The target was a Flavobacteriaceae protein containing the C-terminal domain of the GreA/GreB transcription elongation factors. Its site combined aromatic and aliphatic side chains with charged loops, and the binder was a helical miniprotein of 66 residues.

Target sequence: MKYGSLILEKKEYVLLKRLMNLAAPHRDMVEKNAVKRLNEELAGALIVDEQDMPSDVVRFNSTVTINAGDWNRTIQLVIPSERDAKSDKISIMSLMGMVLIGYSAGDHLRWEFPNGTKELSIVKVKQSGTPTASSVLI

Starting binder: LLFLLNLGEMTVEEAMEYMKELIEEVEEILKKKGFSPEVRDYLLDKMEEFMFYIAEIVSELNKEQQ

Computed backbone of the complex, before any changes:
């Protein structure tokens, strides 16, 4: 993780905590590990104002290009109510979303596929420009 | 079913487009049947996870045909 810890804008931290509470019930072991990791990172997170957010950090509404060696995908991470598979809008509360949040362009992470663990690279992060401040409810 | 049997004949891009169509259809069915947002989000999140697994499997199958 490029900055050593999760960096969150204040209102997005509140929103993320709320989303995690609403999604909390049952998850499989892989999802439980992702939630556990994200909770541990949130406990040490740097909460900053919008002007102090790095432009290359994966956050709410980021468009992220990932590479898995032989293939890549560009997705936008959105709140669950804005999910749209046709437009490549993936819930930030999905496994991929929870794993990607807080990483930056140029970062690598390990992802466990059914056929083995592979390295995912975050090639590009593009911000939407509009904060989620006006949508505290989901 | 027939999709799974044809994975080795698909590009990653084709498989992903098929999965996106399937996810959209399932979302519409769940809404029409009156499932709660919480249940819909759970199932759709699982389908999105599966979509990425399919991308990797299709990629591996394409390598075996090289």

All structures and binding effects here were computed, not measured. Each mutant was compared with the parent, the best design up to that point.

Swapping binder glutamate 56 to tryptophan suggested much poorer binding in the model. Glu56 had hydrogen-bonded to the target's Trp71 and Asn115 and formed a salt bridge with Lys118. The indole still lay against target Phe113 and Lys118 but made none of these polar links, which probably mattered more than added bulk.

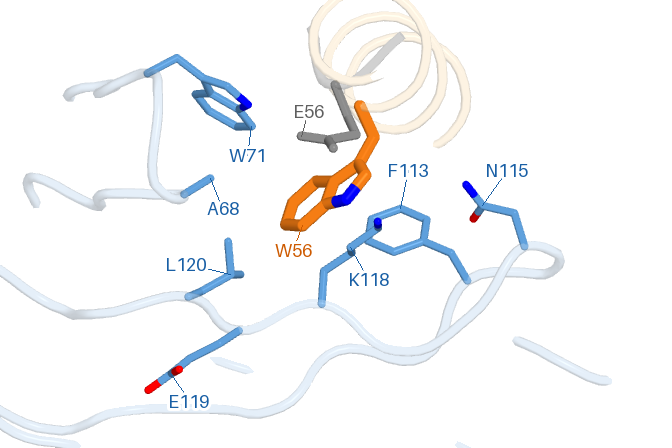
Glutamate 56 to tryptophan, with the old side chain gray, the new one orange and target residues, including Trp71, Phe113, Asn115 and Lys118, blue. These views use one predicted model apiece and draw its polar contacts as dashes; the text goes by what most predictions agree on, which may be fewer bonds.

For the glutamate 56 to tyrosine mutant, predicted affinity fell far below the parent's. The same polar links vanished, and binder Phe52 lost contact with target Trp71 and Ile75. A large ring seemed to disturb the neighboring hydrophobic contacts too.

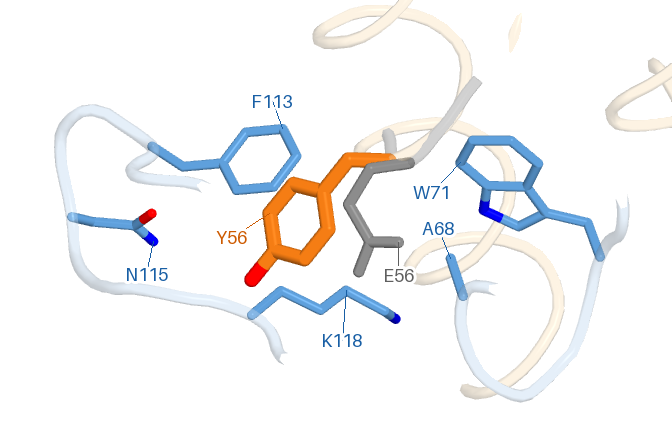
Glutamate 56 to tyrosine, near target Trp71, Phe113, Asn115 and Lys118.

All told, the glutamate 27 to tryptophan mutant was predicted to bind more weakly. Glu27, on the binder's second helix, had only grazed target Arg83, and tryptophan found no lasting partner. Binder Glu48 also lay less closely against Arg83, but these small changes did not clearly explain the loss.

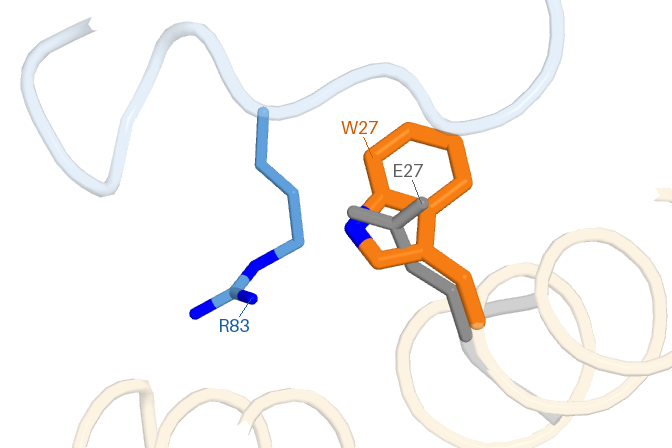
Glutamate 27 to tryptophan, beside target Arg83.

In the lysine 20 to alanine mutant, the binder's modelled hold on the target was stronger. Lys20 had paired with target Asp88 but also sat near the positive Arg73. Alanine kept the contact with target Ala85 and added Lys86, which binder Glu21 now reached too. Relief of repulsion and a closer fit to this loop plausibly outweighed the lost salt bridge. This mutant became the parent.

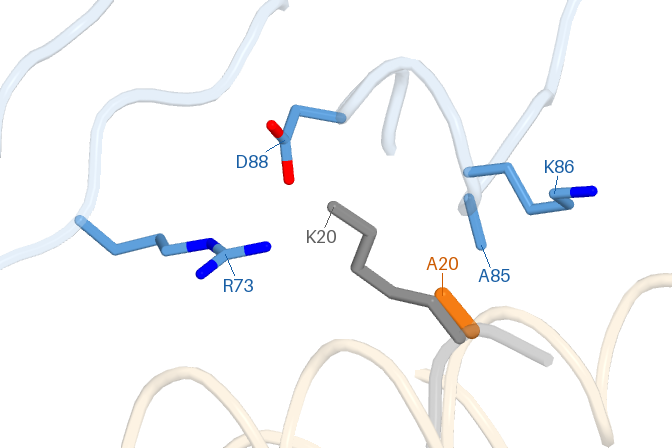
Lysine 20 to alanine, among target Arg73, Ala85, Lys86 and Asp88.

Carrying alanine 20 to valine, isoleucine 23 to phenylalanine, leucine 44 to proline and glutamate 60 to aspartate, the binder was predicted to bind far worse than the parent. No reliable bound arrangement emerged. In the parent, positions 20 and 23 had faced target Ala85, Leu44 had touched Arg83, and Glu60 had lain near Asp70. Proline within the third helix and crowding at Ala85 were both suspects, but no swap was isolated.

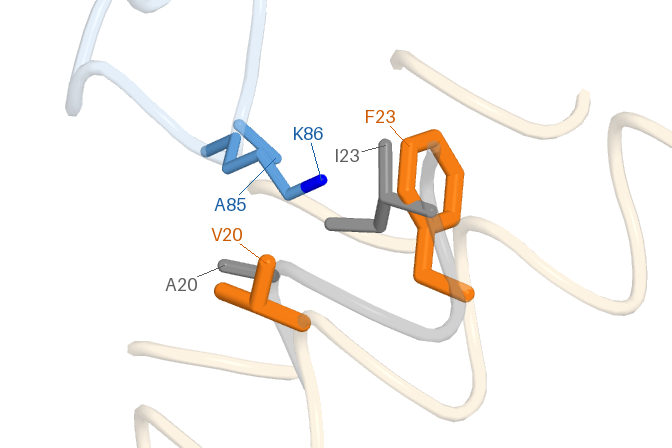
Alanine 20 to valine and isoleucine 23 to phenylalanine, with target Ala85 and Lys86.

The calculation for tyrosine 42 to alanine pointed to better binding. Both side chains touched target His26, but with alanine there, binder Asp45 gained a salt bridge to target Arg27 and contact with Met93, and binder Lys46 settled against target Glu31. Removing the ring apparently let the third helix seat more closely. The swap was carried forward.

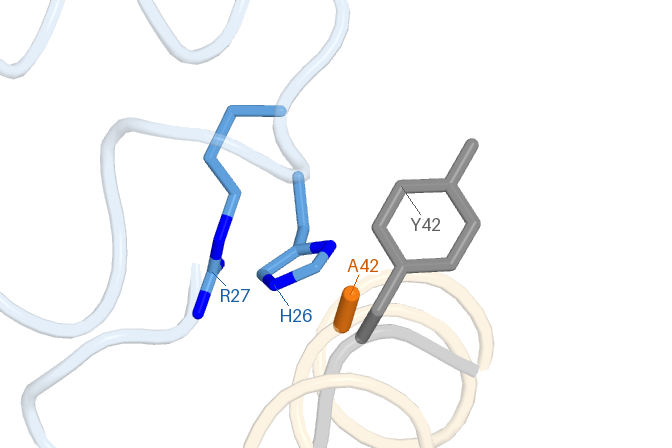
Tyrosine 42 to alanine, next to target His26 and Arg27.

With methionine 16 to phenylalanine, glutamate 48 to methionine, glutamate 56 to arginine and lysine 63 to tryptophan together, computed affinity dropped sharply. Phe16 added contact with target Trp71, but salt bridges to target Arg83, Lys118 and Asp70 disappeared from positions 48, 56 and 63, respectively. Arg56 also exchanged the hydrogen bonds to Trp71 and Asn115 for one to the target's Gly116 backbone. The combined polar losses were a likely cause, though their shares were unknown.

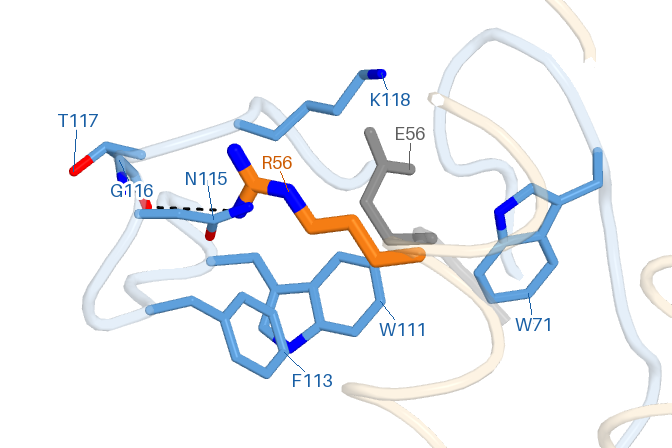
Glutamate 56 to arginine, near target Trp71, Phe113, Asn115, Gly116 and Lys118.

Overall, the serine 59 to alanine mutant was expected to bind about as well as the parent. Serine had only brushed target Asp70 and Trp71, and alanine rested against Trp71. The hydroxyl appeared dispensable, and the parent was kept.

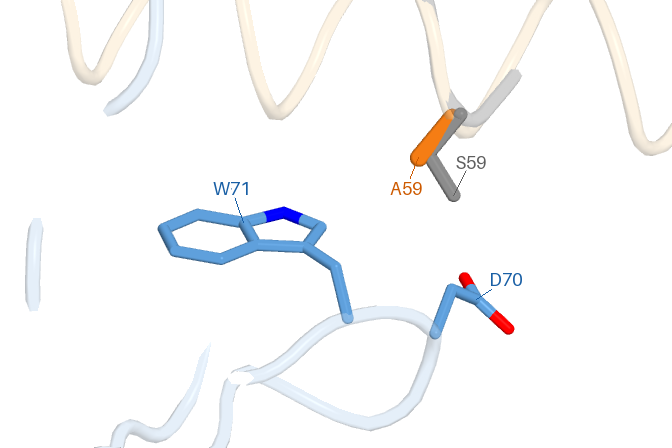
Serine 59 to alanine, beside target Asp70 and Trp71.

In the glutamate 24 to methionine mutant, the predicted hold was essentially unchanged. Methionine gave up a salt bridge to target Lys86 while still lying along that side chain. The charge pair seemed worth little, as is common where water competes for both partners.

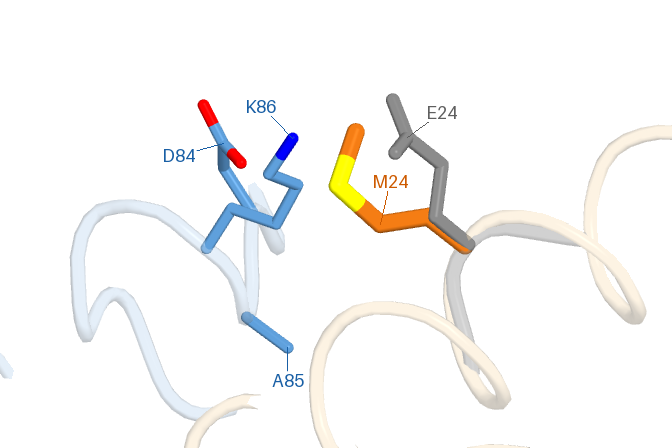
Glutamate 24 to methionine, with target Asp84, Ala85 and Lys86.

Carrying glutamate 21 to proline, the binder bound worse than the parent in the model. Position 21 touched target Lys86 before and after, so the contacts explained little. Proline lacks the backbone NH that a helix needs and may have strained the second helix.

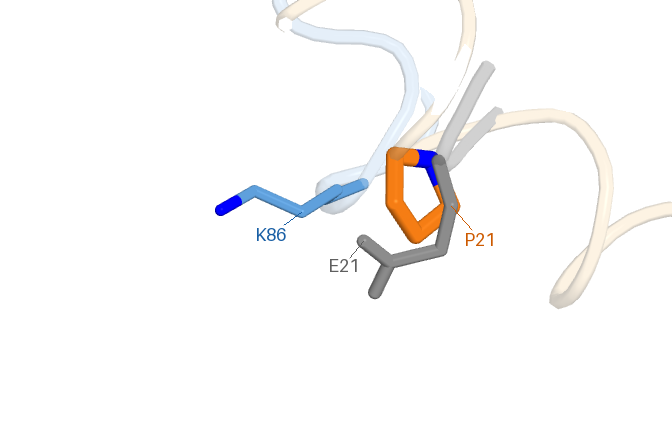
Glutamate 21 to proline, next to target Lys86.

Modelling glutamate 56 to glutamine suggested roughly unchanged binding. Glutamine lost the links to target Lys118 and Asn115 but kept the Trp71 hydrogen bond and the Phe113 contact. Tryptophan, tyrosine and arginine had all lacked that bond, so it, together with a glutamate-like shape, seemed more important than charge.

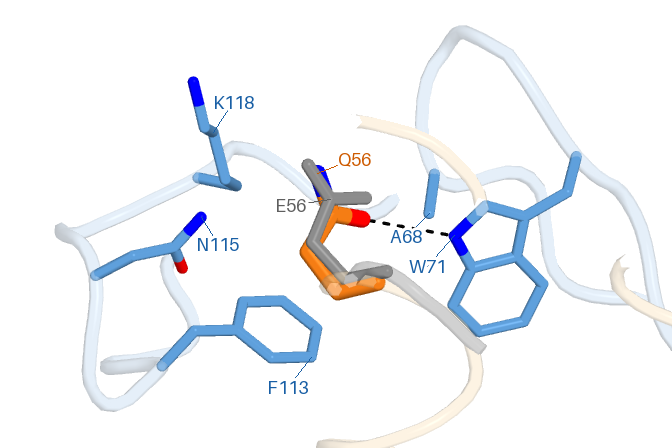
Glutamate 56 to glutamine, near target Trp71, Phe113, Asn115 and Lys118.

For the aspartate 45 to threonine mutant, predicted affinity fell steeply. Asp45 had formed salt bridges with target Arg27 and Arg83, hydrogen-bonded to Ser91 and touched Met93 and Ser94. Threonine managed only a hydrogen bond to Arg83 and the Ser94 contact. Farther along the helix, binder Phe52 came away from target Ile66 and Trp71.

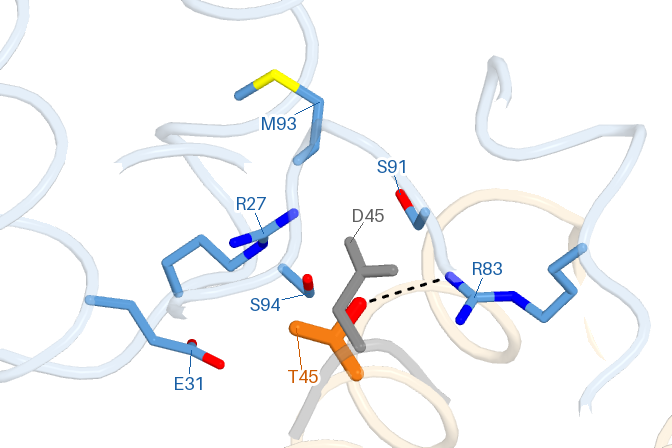
Aspartate 45 to threonine, among target Arg27, Arg83, Ser91, Met93 and Ser94.

On balance, the aspartate 45 to asparagine mutant was computed to bind no differently from the parent. Its direct contacts matched threonine's, so the lost salt bridges could not by themselves explain the previous result. Asparagine preserves aspartate's shape, whereas threonine branches next to the backbone and may have shifted the helix. Consistent with that, binder Phe52 stayed on target Trp71 here.

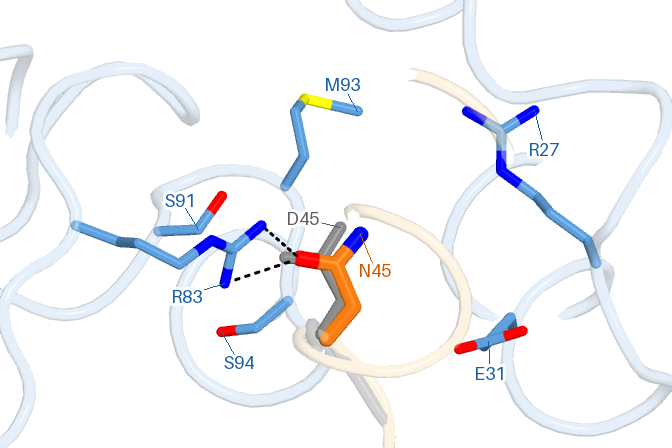
Aspartate 45 to asparagine, among target Arg27, Arg83, Ser91, Met93 and Ser94.

In the glutamate 24 to alanine mutant, the modelled hold stayed about level. Alanine still touched target Lys86 without the salt bridge. Taken with the methionine result, this implied that position 24 needed neither charge nor length.

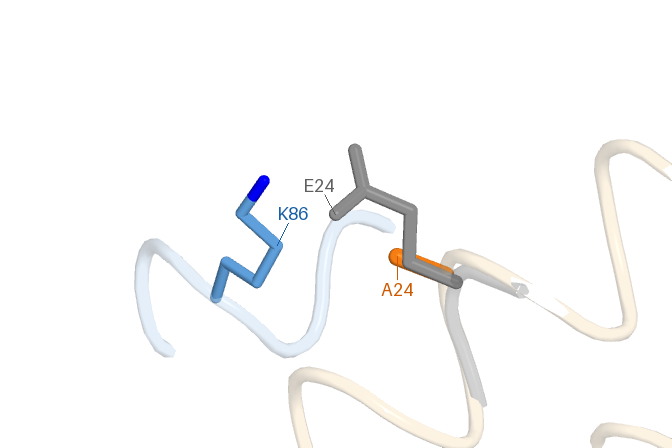
Glutamate 24 to alanine, beside target Lys86.

Carrying glutamate 49 to asparagine, the binder was predicted to bind much like the parent. Asparagine replaced a like-charge approach to target Glu31 with a hydrogen bond, and made another to the backbone of target Leu95. However, binder Lys46 traded its salt bridge with target Asp28 for a bond to the His26 backbone, and binder Phe52 left target Ile66. Gains and losses may have cancelled.

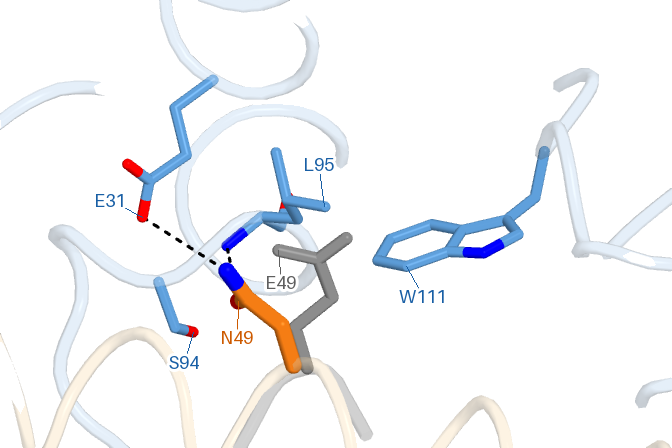
Glutamate 49 to asparagine, with target Glu31, Ser94, Leu95 and Trp111.

Evaluating glutamate 13 to asparagine, methionine 16 to phenylalanine, glutamate 24 to asparagine and glutamate 28 to arginine together gave a prediction of better binding. Asn13 hydrogen-bonded to target Arg73, which glutamate had scarcely reached, and Phe16 spanned target Trp71 and Arg73, where methionine had met only Arg73. Asn24 exchanged the Lys86 salt bridge for hydrogen bonds to target Asp84 and the Ala85 backbone. Position 28 made no lasting contact either way. No single swap could be credited, and all four passed into the new parent.

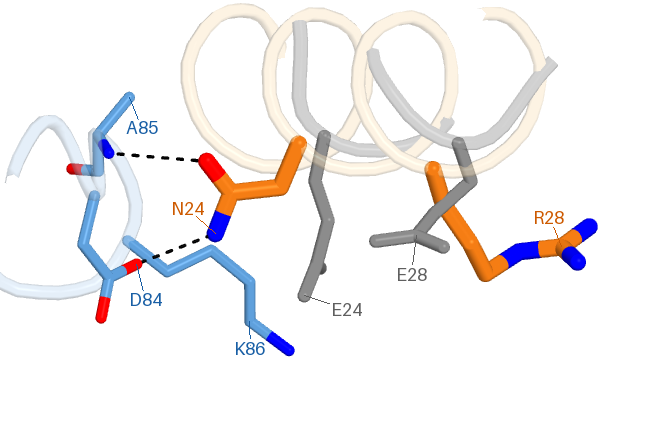
Glutamate 24 to asparagine and glutamate 28 to arginine, with target Asp84, Ala85 and Lys86.

For the mutant combining phenylalanine 16 to valine, isoleucine 23 to phenylalanine, glutamate 48 to methionine and methionine 51 to tyrosine, expected affinity was far lower. The binder docked differently, with Val16 against target Tyr13 and Ile47, Phe23 against Val14, Met48 against Lys11 and Val14, and Tyr51 without a steady partner. These positions had previously engaged target Trp71, Arg73, Arg83, Ala85, Ile90 and Ser91. Losing those contacts together probably cost the original placement.

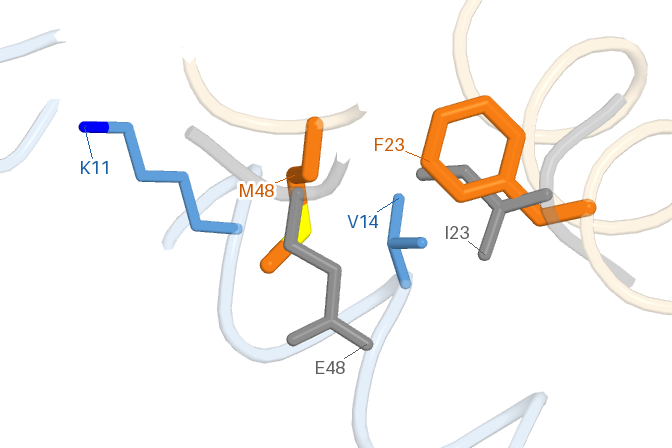
Glutamate 48 to methionine and isoleucine 23 to phenylalanine, with the old binder overlaid on the new pose beside target Lys11 and Val14.

The best design overall carried Asn13, Phe16, Ala20, Asn24, Arg28 and Ala42. It was predicted to bind far better than the starting binder, with a confidently modelled interface.

Final binder: LLFLLNLGEMTVNEAFEYMAELINEVERILKKKGFSPEVRDALLDKMEEFMFYIAEIVSELNKEQQ

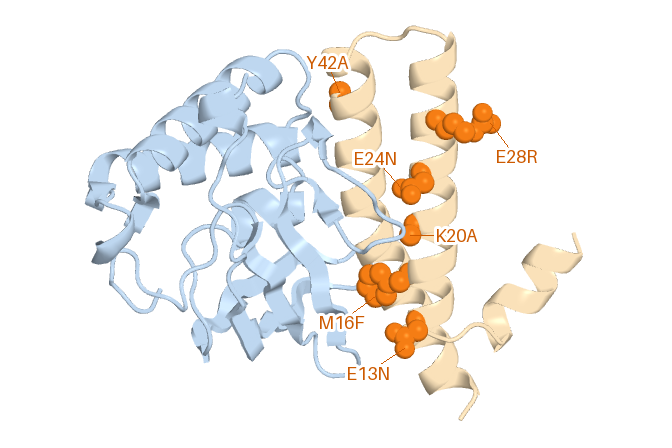
The final complex, with the target pale blue, the binder pale orange and side chains that differ from the start as orange spheres.

The predictions favored a hydrophobic center ringed by well-fitting polar groups. Binder Phe52 covered target Ile66, Trp71, Ile75 and Met96, and binder Tyr53 met target Trp111, Phe113 and Pro114, though neither was varied. Binder position 56 suited glutamate or glutamine, able to hydrogen-bond to target Trp71, and position 45 suited aspartate or asparagine facing target Arg83. Alanine was preferred to the original long side chains at binder positions 20 and 42. Asn13, Phe16 and Asn24 were supported only as a group with Arg28, while positions 24, 49 and 59 tolerated the single swaps tried.

The predictions argued against large rings at binder positions 27 and 56, threonine at 45 and proline within the helices. Binder Ile23 and Glu48 seemed best retained, although they were replaced only in combinations. Several salt bridges could be given up individually at little predicted cost, so shape and hydrogen bonding appeared to be better guides than charge alone.